Changing a nanobody against a YraN family protein

The target is a YraN family protein from Litorivivens sp., possibly a single domain of it.

Target sequence: MARKVRIISRNFRSRFGEIDLIGYHRQELVFFEVRFRRHQHYGGAAMSVDRRKQQRLLKTAQFYLTANPDAQTKPCRFDVLAITLDNSQLEYTWYKAAFTATDIYPDAF

The site spans one face of a helix, neighbouring strands and loops, and the target's C-terminal tail.

Starting nanobody: EVQLVESGGGLVQAGESLRLSCAASGSISKIDYMGWYRQPPGKQREGVAAIILPALKFYAESVKGRFAISKANAKNTVYLQMNSLRPEDTAVYYCKVRQKSDSYWGQGTQVTVSS

Modelled complex:
């Protein structure tokens, strides 16, 4: 899918968790959570990332940045890419900034 | 107790730049968050930019591409470089740090951008 995203890492793992995709979009370093849903009824409401998962994603992203100093100059963002099978068709929905620092650190912002 | 001292505010013209500094001192152990907030006249305080240490940087949409947050590793000091300033950036700017689940706030520094 040519969405102006340059993917630089896939399935990056740390002792805290895994990030499905890492890439650049418009000068931002983006950490993607990819979600697969089969039923439209459940897909939309289930796209949120719970706080525990958010914390694991945050820690894993920090591990990536520590191991890749060149990436530390860019603003960071956490997105969800939802892939839904609806009527035998694949649908792609990109939720940009699906959670923020406030969602991860309630007293941060 | 952690003490925060902000500096670098002032009166500038639209299009100009300012650099804010916030120095943390006192009982420093392991800061895990440093951030900048602002309160425009008559409005609620809002987040501007933050570092979740060691390296994650976040920005409010209204300042992306114009503002840059950074940290001086040896000084427990966070900076906000504010470029291409606009009248709507006029606010009292506050720094906030967090360690050991406690948050500490500075007293604020005024930034005024005239058109």
């Amino acid at each position: 899918m040519a969405r102006k995203v340059r993917i630089i890492s896939r399935n990056f793992r740390s002792r805290f968790g895994e990030i499905d995709l890492i890439g650049y979009h418009r000068q931002e370093l983006v950490f993607f959570e990819v979600r697969f849903r089969r039923h439209q009824h459940y897909g939309g409401a289930a796209m949120s990332v719970d706080r525990r998962k958010q914390q694991r994603l945050l820690k894993t992203a920090q591990f990536y940045l520590t191991a890749n100093p060149d990436a530390q100059t860019k603003p960071c963002r956490f997105d969800v890419l939802a892939i839904t099978l609806d009527n035998s068709q694949l649908e792609y929905t990109w939720y940009k900034a699906a959670f923020t620092a406030t969602d991860i650190y309630p007293d941060a912002f | 107790e952690v003490q925060l001292v902000e500096s670098g505010g002032g009166l500038v013209q639209a299009g100009e730049s300012l650099r804010l500094s916030c120095a943390a001192s006192g009982s420093i152990s392991k800061i895990d968050y440093m951030g900048w907030y602002r309160q425009p006249p008559g409005k609620q305080r809002e987040g501007v930019a933050a570092i979740i240490l060691p390296a994650l940087k976040f920005y409010a949409e209204s300042v992306k591409g114009r503002f840059a947050i950074s940290k001086a590793n040896a000084k427990n000091t966070v900076y906000l470089q504010m470029n291409s300033l606009r009248p709507e950036d006029t606010a009292v700017y506050y720094c906030k740090v967090r360690q050991k689940s406690d948050s500490y706030w500075g007293q604020g520094t005024q930034v005024t951008v005239s058109s």

Numbering runs sequentially along each chain, not by an antibody scheme. All structures and outcomes here are computed predictions, and none has been measured. Each candidate alters the best design so far, initially the starting nanobody, and is compared with it.

1. What happens on changing tyrosine 59 to histidine, in CDR2? The candidate scores about level and is not kept. Either ring rests against the target's Pro75, which suggests that the smaller one is enough there.

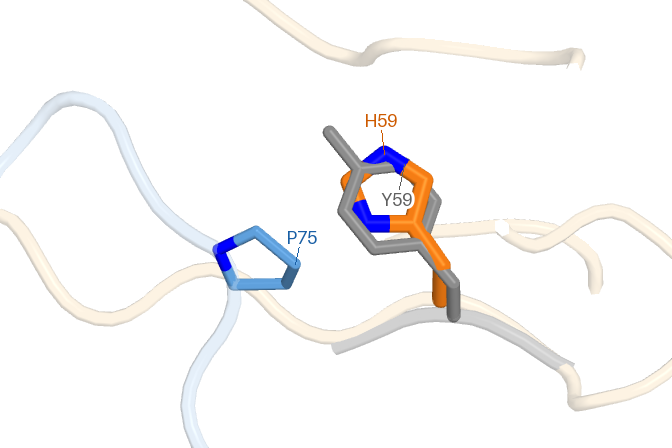
Tyrosine 59 to histidine beside Pro75, with the old side chain gray, the new one orange and target residues blue. Only one of the repeated predictions is pictured each time, with dashes for its possible hydrogen bonds; a bond that most other predictions lack is treated as absent in the text.

2. How about proline 54 to serine with phenylalanine 58 to leucine, both in CDR2? Together they score below the starting design and are dropped. Pro54 had touched the target's Gln62, and Phe58 its Cys76, Phe78 and Ala101. The candidate has no reliable placement, so neither change can be singled out.

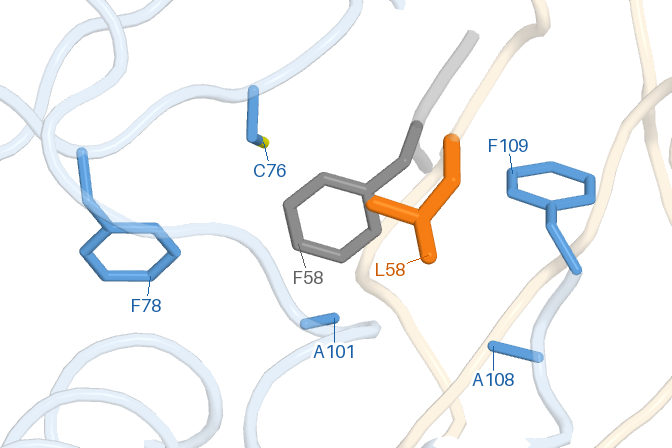
Phenylalanine 58 to leucine near the target's Cys76, Phe78 and Ala101.

3. What comes of leucine 53 to threonine with phenylalanine 58 to tyrosine, also in CDR2? This pair scores below the start and is set aside. The backbone of Leu53 had hydrogen-bonded to the target's Gln62. Both replacements add polarity, but the modelled complex is too uncertain to explain the loss.

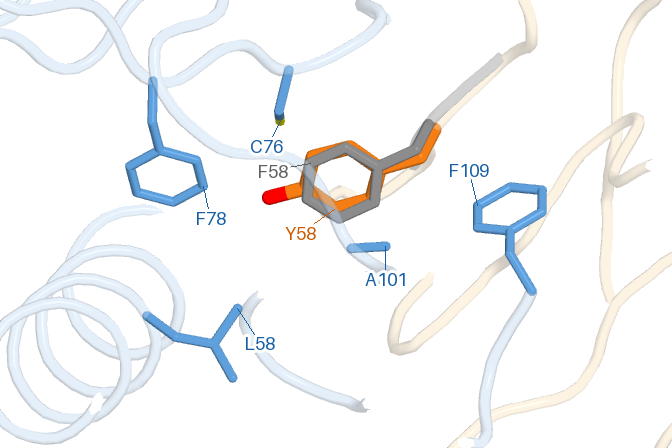
Phenylalanine 58 to tyrosine, overlaid on the earlier design's pose, near the target's Cys76, Phe78 and Ala101.

4. How does alanine 50 to valine fare, at the base of CDR2? It scores far above the start and is carried forward. Both residues touch the target's Phe109, but valine offers the ring more nonpolar surface. It may also resettle the tail: the binder's Asp32 and Tyr33 now meet the target's Tyr105, and Tyr33 bonds to the Asp107 backbone, while the binder's Tyr37 leaves Phe109.

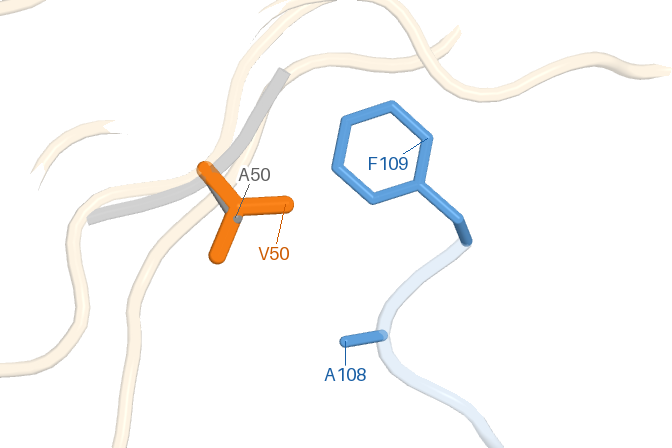
Alanine 50 to valine beside the target's Ala108 and Phe109.

5. What about proline 54 to glutamate, in CDR2? The candidate scores above the best design so far and replaces it. Glu54 still lies against the target's Gln62 and adds a backbone hydrogen bond to it, though three neighbouring binder residues lose theirs. The binder's Ile52 and Leu53 gain contact with the target's Leu58. Removing proline's ring plausibly lets the loop fit the helix better.

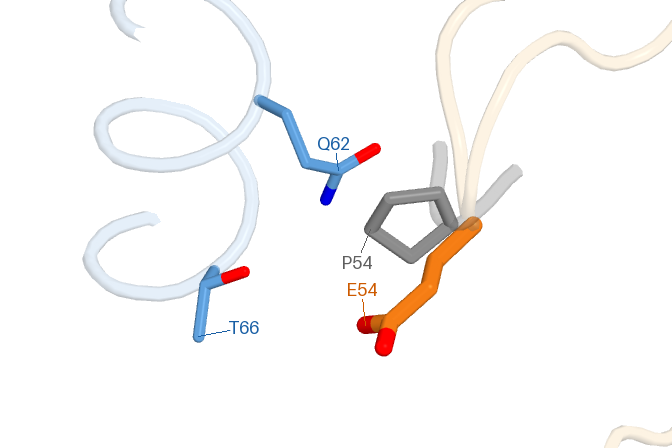
Proline 54 to glutamate near the target's Gln62 and Thr66.

6. What follows from leucine 56 to alanine, in CDR2? This scores far below the best design so far and is discarded. Leucine nestles among the target's Leu58, Ala61, Gln62, Leu65 and Cys76. Alanine only grazes a few of them, probably leaving a largely hydrophobic hollow unfilled.

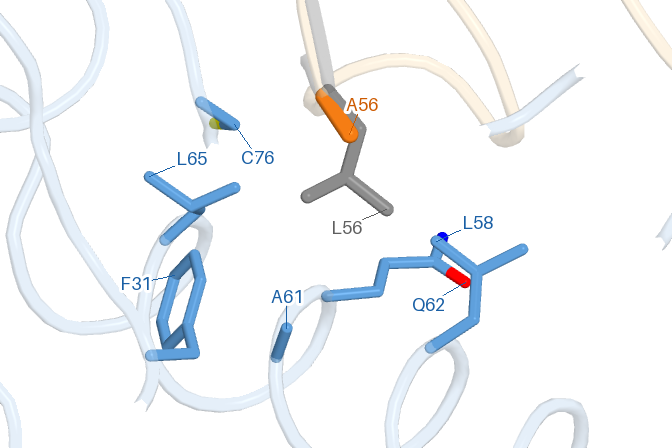
Leucine 56 to alanine among the target's Leu58, Ala61, Gln62, Leu65 and Cys76.

7. How does arginine 98 to threonine do, in CDR3? It scores about the same, so Arg98 stays. Threonine makes no lasting contact, and the target's Asp107 loses its salt bridges with both Arg98 and the binder's Lys96. These charge pairs apparently add little, perhaps because water competes for them.

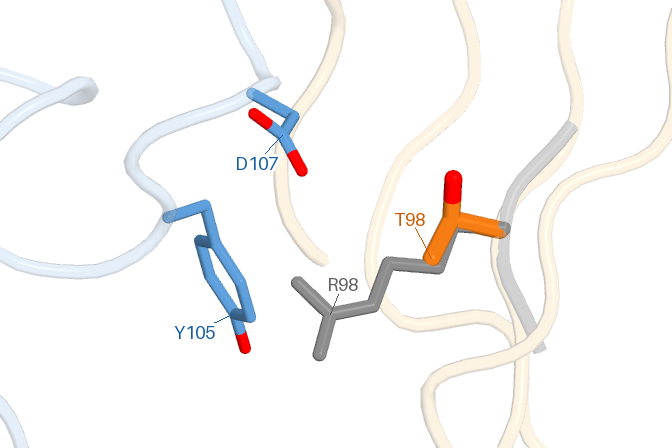
Arginine 98 to threonine near the target's Tyr105 and Asp107.

8. What results from aspartate 32 to tyrosine with tyrosine 33 to histidine, in CDR1? The pair scores far below the best design so far and is not kept. Asp32 had touched the target's Tyr105, while Tyr33 lay along Tyr105, Asp107 and Ala108 and hydrogen-bonded to Asp107. Neither replacement holds steadily to the tail, and either could be responsible.

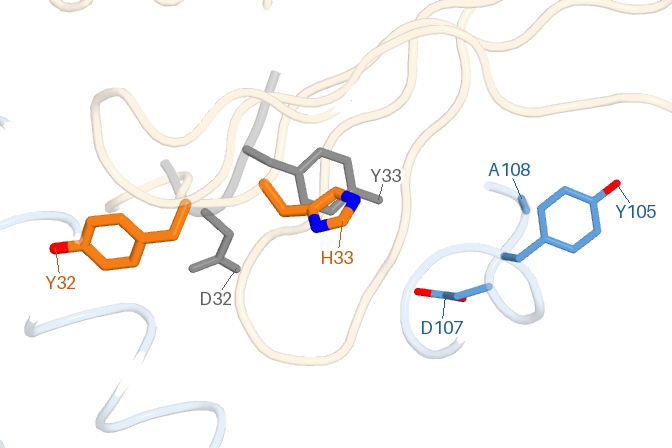
Aspartate 32 to tyrosine and tyrosine 33 to histidine near the target's Tyr105, Asp107 and Ala108.

9. How about isoleucine 52 to leucine with alanine 55 to tyrosine, in CDR2? Scoring above the best design so far, this candidate takes its place. Leu52 keeps the target's Leu58, Ala101 and Tyr105 and also reaches Ile104. Tyr55 retains alanine's contacts with the target's Leu65 and Gln72 and spreads over Gln62 and Thr66. Broader packing is the likely benefit, though the two contributions cannot be separated.

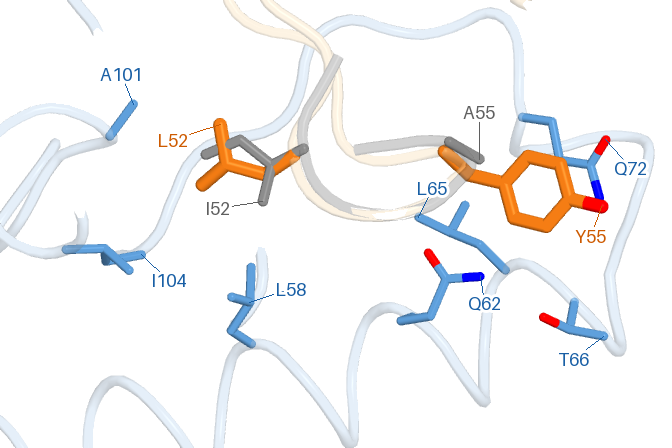
Isoleucine 52 to leucine and alanine 55 to tyrosine among the target's Leu58, Gln62, Leu65, Thr66, Gln72 and Ile104.

10. What does phenylalanine 58 to tyrosine do alone, in CDR2? It scores below the best design so far and is dropped. Of phenylalanine's partners on the target, Cys76, Phe78 and Ala101, tyrosine keeps only Ala101. The added hydroxyl seems poorly suited to this nonpolar patch.

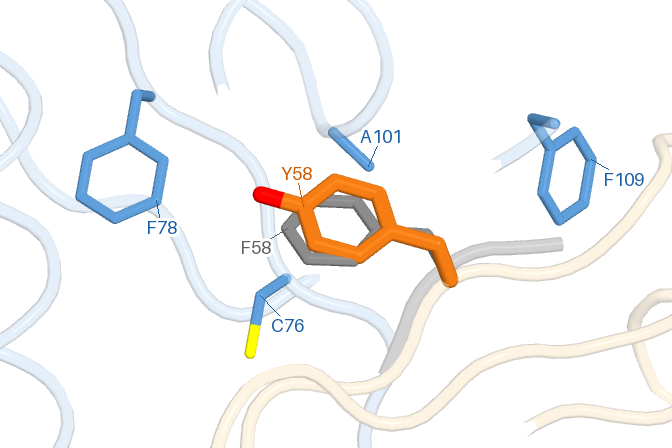
Phenylalanine 58 to tyrosine beside the target's Cys76, Phe78, Ala101 and Phe109.

11. What happens on returning valine 50 to alanine, in CDR2? The reversal scores far below the best design so far, so valine stays. Alanine loses steady contact with the target's Phe109, and the binder's Tyr33 lets go of the target's Asp107. This supports the idea that valine helps seat the tail.

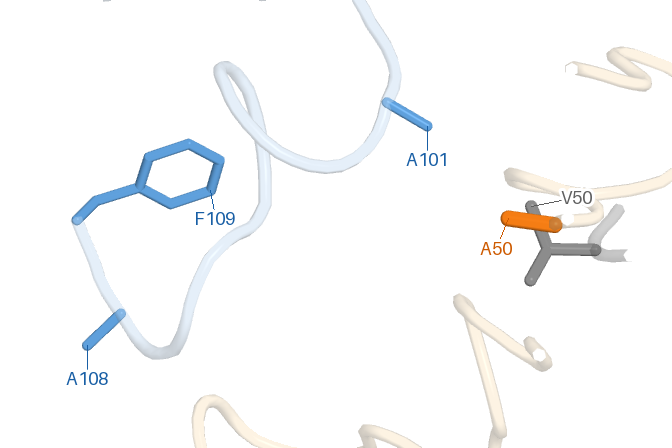
Valine 50 to alanine near the target's Ala101, Ala108 and Phe109.

12. How does phenylalanine 58 to leucine fare alone, in CDR2? The result scores far below the best design so far and is set aside. Leucine touches the target's Ala101 but misses Cys76 and Phe78. Being hydrophobic appears insufficient, as the patch seems to need the reach of a flat ring.

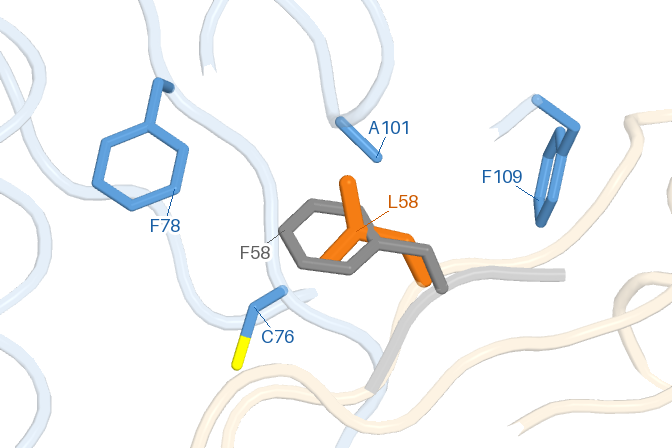
Phenylalanine 58 to leucine beside the target's Cys76, Phe78, Ala101 and Phe109.

13. What about tyrosine 33 to histidine by itself, in CDR1? It scores far below the best design so far and is discarded. Histidine still meets the target's Tyr105 and Ala108, but loses tyrosine's hydrogen bonds to the backbone and side chain of Asp107. It is probably too short to make them.

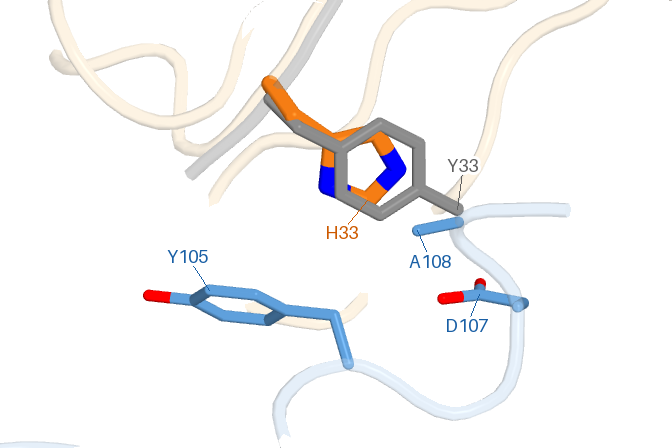
Tyrosine 33 to histidine beside the target's Tyr105, Asp107 and Ala108.

14. What comes of aspartate 32 to tryptophan in CDR1 with phenylalanine 58 to leucine in CDR2? This candidate scores far below the best design so far and is not kept. The nanobody shifts: Trp32 meets the target's Pro106 and Phe109 instead of Tyr105, and the new leucine retains only the target's Phe78. The leucine was already costly alone, so tryptophan's share is unclear.

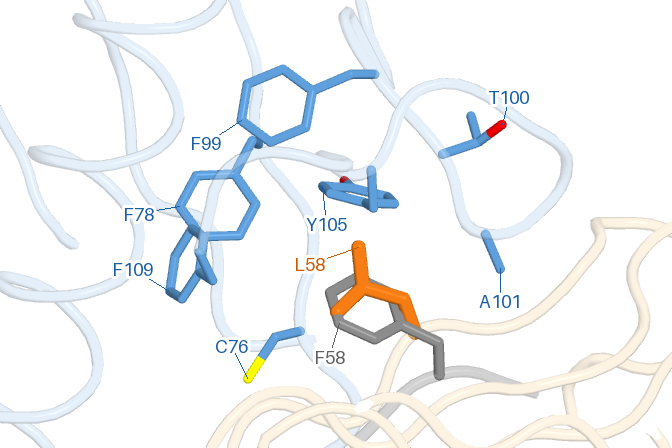
Phenylalanine 58 to leucine near the target's Cys76, Phe78, Ala101 and Phe109.

15. How does arginine 98 to lysine do, in CDR3? The two score about level, and arginine remains. Lysine preserves the salt bridge with the target's Asp107. Since threonine also made little difference, the position looks tolerant.

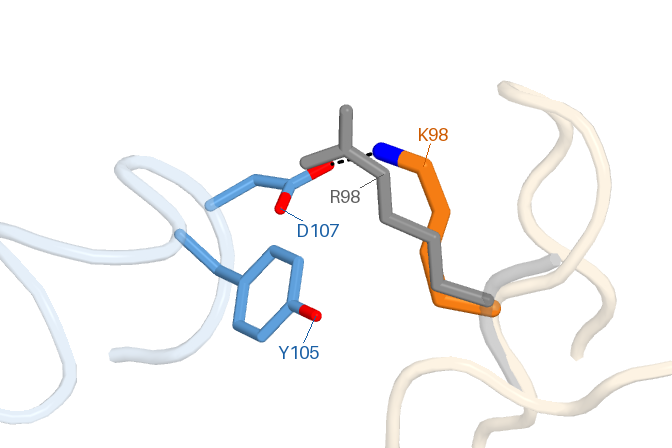
Arginine 98 to lysine near the target's Tyr105 and Asp107.

16. What follows from tyrosine 55 to arginine, in CDR2? It scores far below the best design so far and is dropped. Arginine touches the same target residues, Gln62, Leu65, Thr66 and Gln72, and even adds hydrogen bonds to the last two. The binder's Glu54 does lose the target's Gln62, and its Leu52 loses Ile104, but the contacts only partly explain so large a fall.

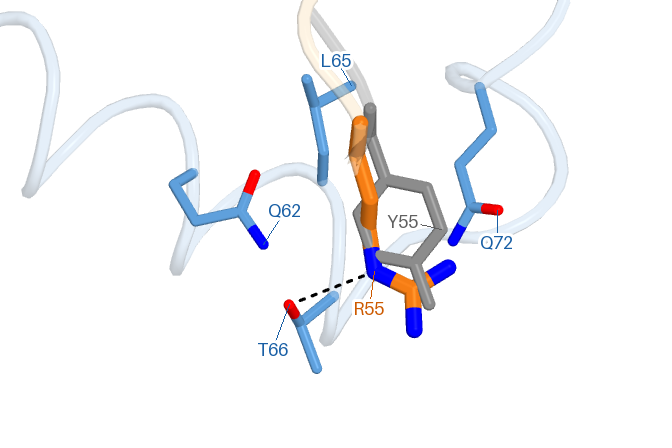
Tyrosine 55 to arginine against the target's Gln62, Leu65, Thr66 and Gln72.

17. What results from tyrosine 33 to isoleucine in CDR1 with leucine 56 to methionine in CDR2? The combination scores far below the best design so far and is set aside. Ile33 keeps the target's Tyr105 and Ala108, but its side chain cannot hydrogen-bond to Asp107. Met56 keeps the target's Leu58, Leu65 and Cys76 while losing Ala61, Gln62 and Phe78. Either loss could matter.

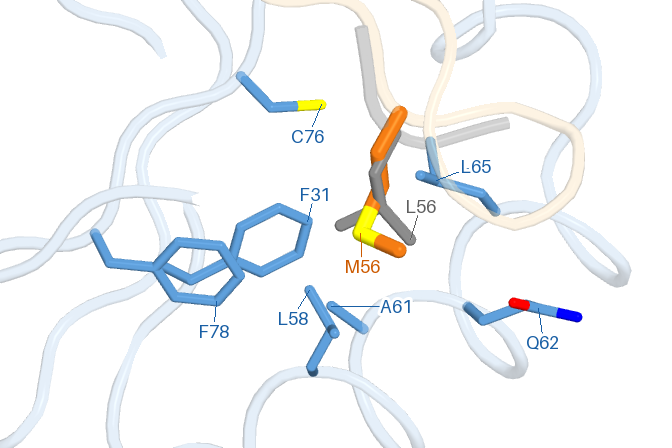
Leucine 56 to methionine among the target's Leu58, Ala61, Gln62, Leu65, Cys76 and Phe78.

The overall best is candidate 9, which scores far above the start and has a confidently predicted interface. It carries alanine 50 to valine, isoleucine 52 to leucine, proline 54 to glutamate and alanine 55 to tyrosine.

Final nanobody: EVQLVESGGGLVQAGESLRLSCAASGSISKIDYMGWYRQPPGKQREGVAVILLEYLKFYAESVKGRFAISKANAKNTVYLQMNSLRPEDTAVYYCKVRQKSDSYWGQGTQVTVSS

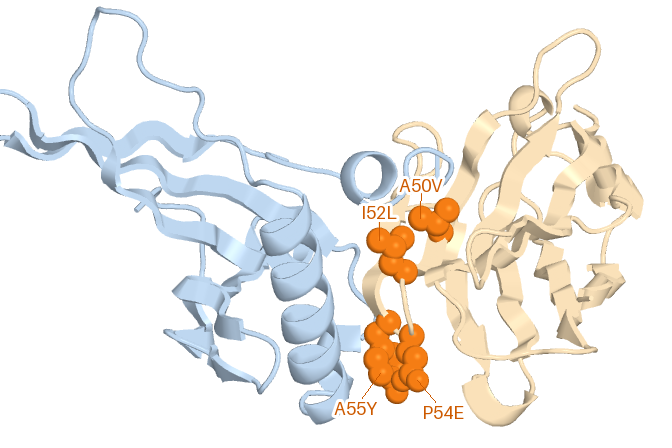
The final complex, with the target pale blue, the binder pale orange and side chains that differ from the start as orange spheres.

So what does this target want from a binder? The predictions favor a closely packed CDR2: leucine at 56 in the hollow between helix and strand, phenylalanine at 58 against the target's Cys76 and Phe78, and valine at 50 against its Phe109. Along the helix they favor glutamate over proline at 54, and Leu52 with Tyr55, a gain seen only as a pair. In CDR1 they favor tyrosine at 33, which both packs against the tail and hydrogen-bonds to the target's Asp107.

Binder positions 59 and 98 tolerate the replacements tried. The predictions argue against shrinking 50 or 56 to alanine, tyrosine or leucine at 58, histidine at 33 and arginine at 55.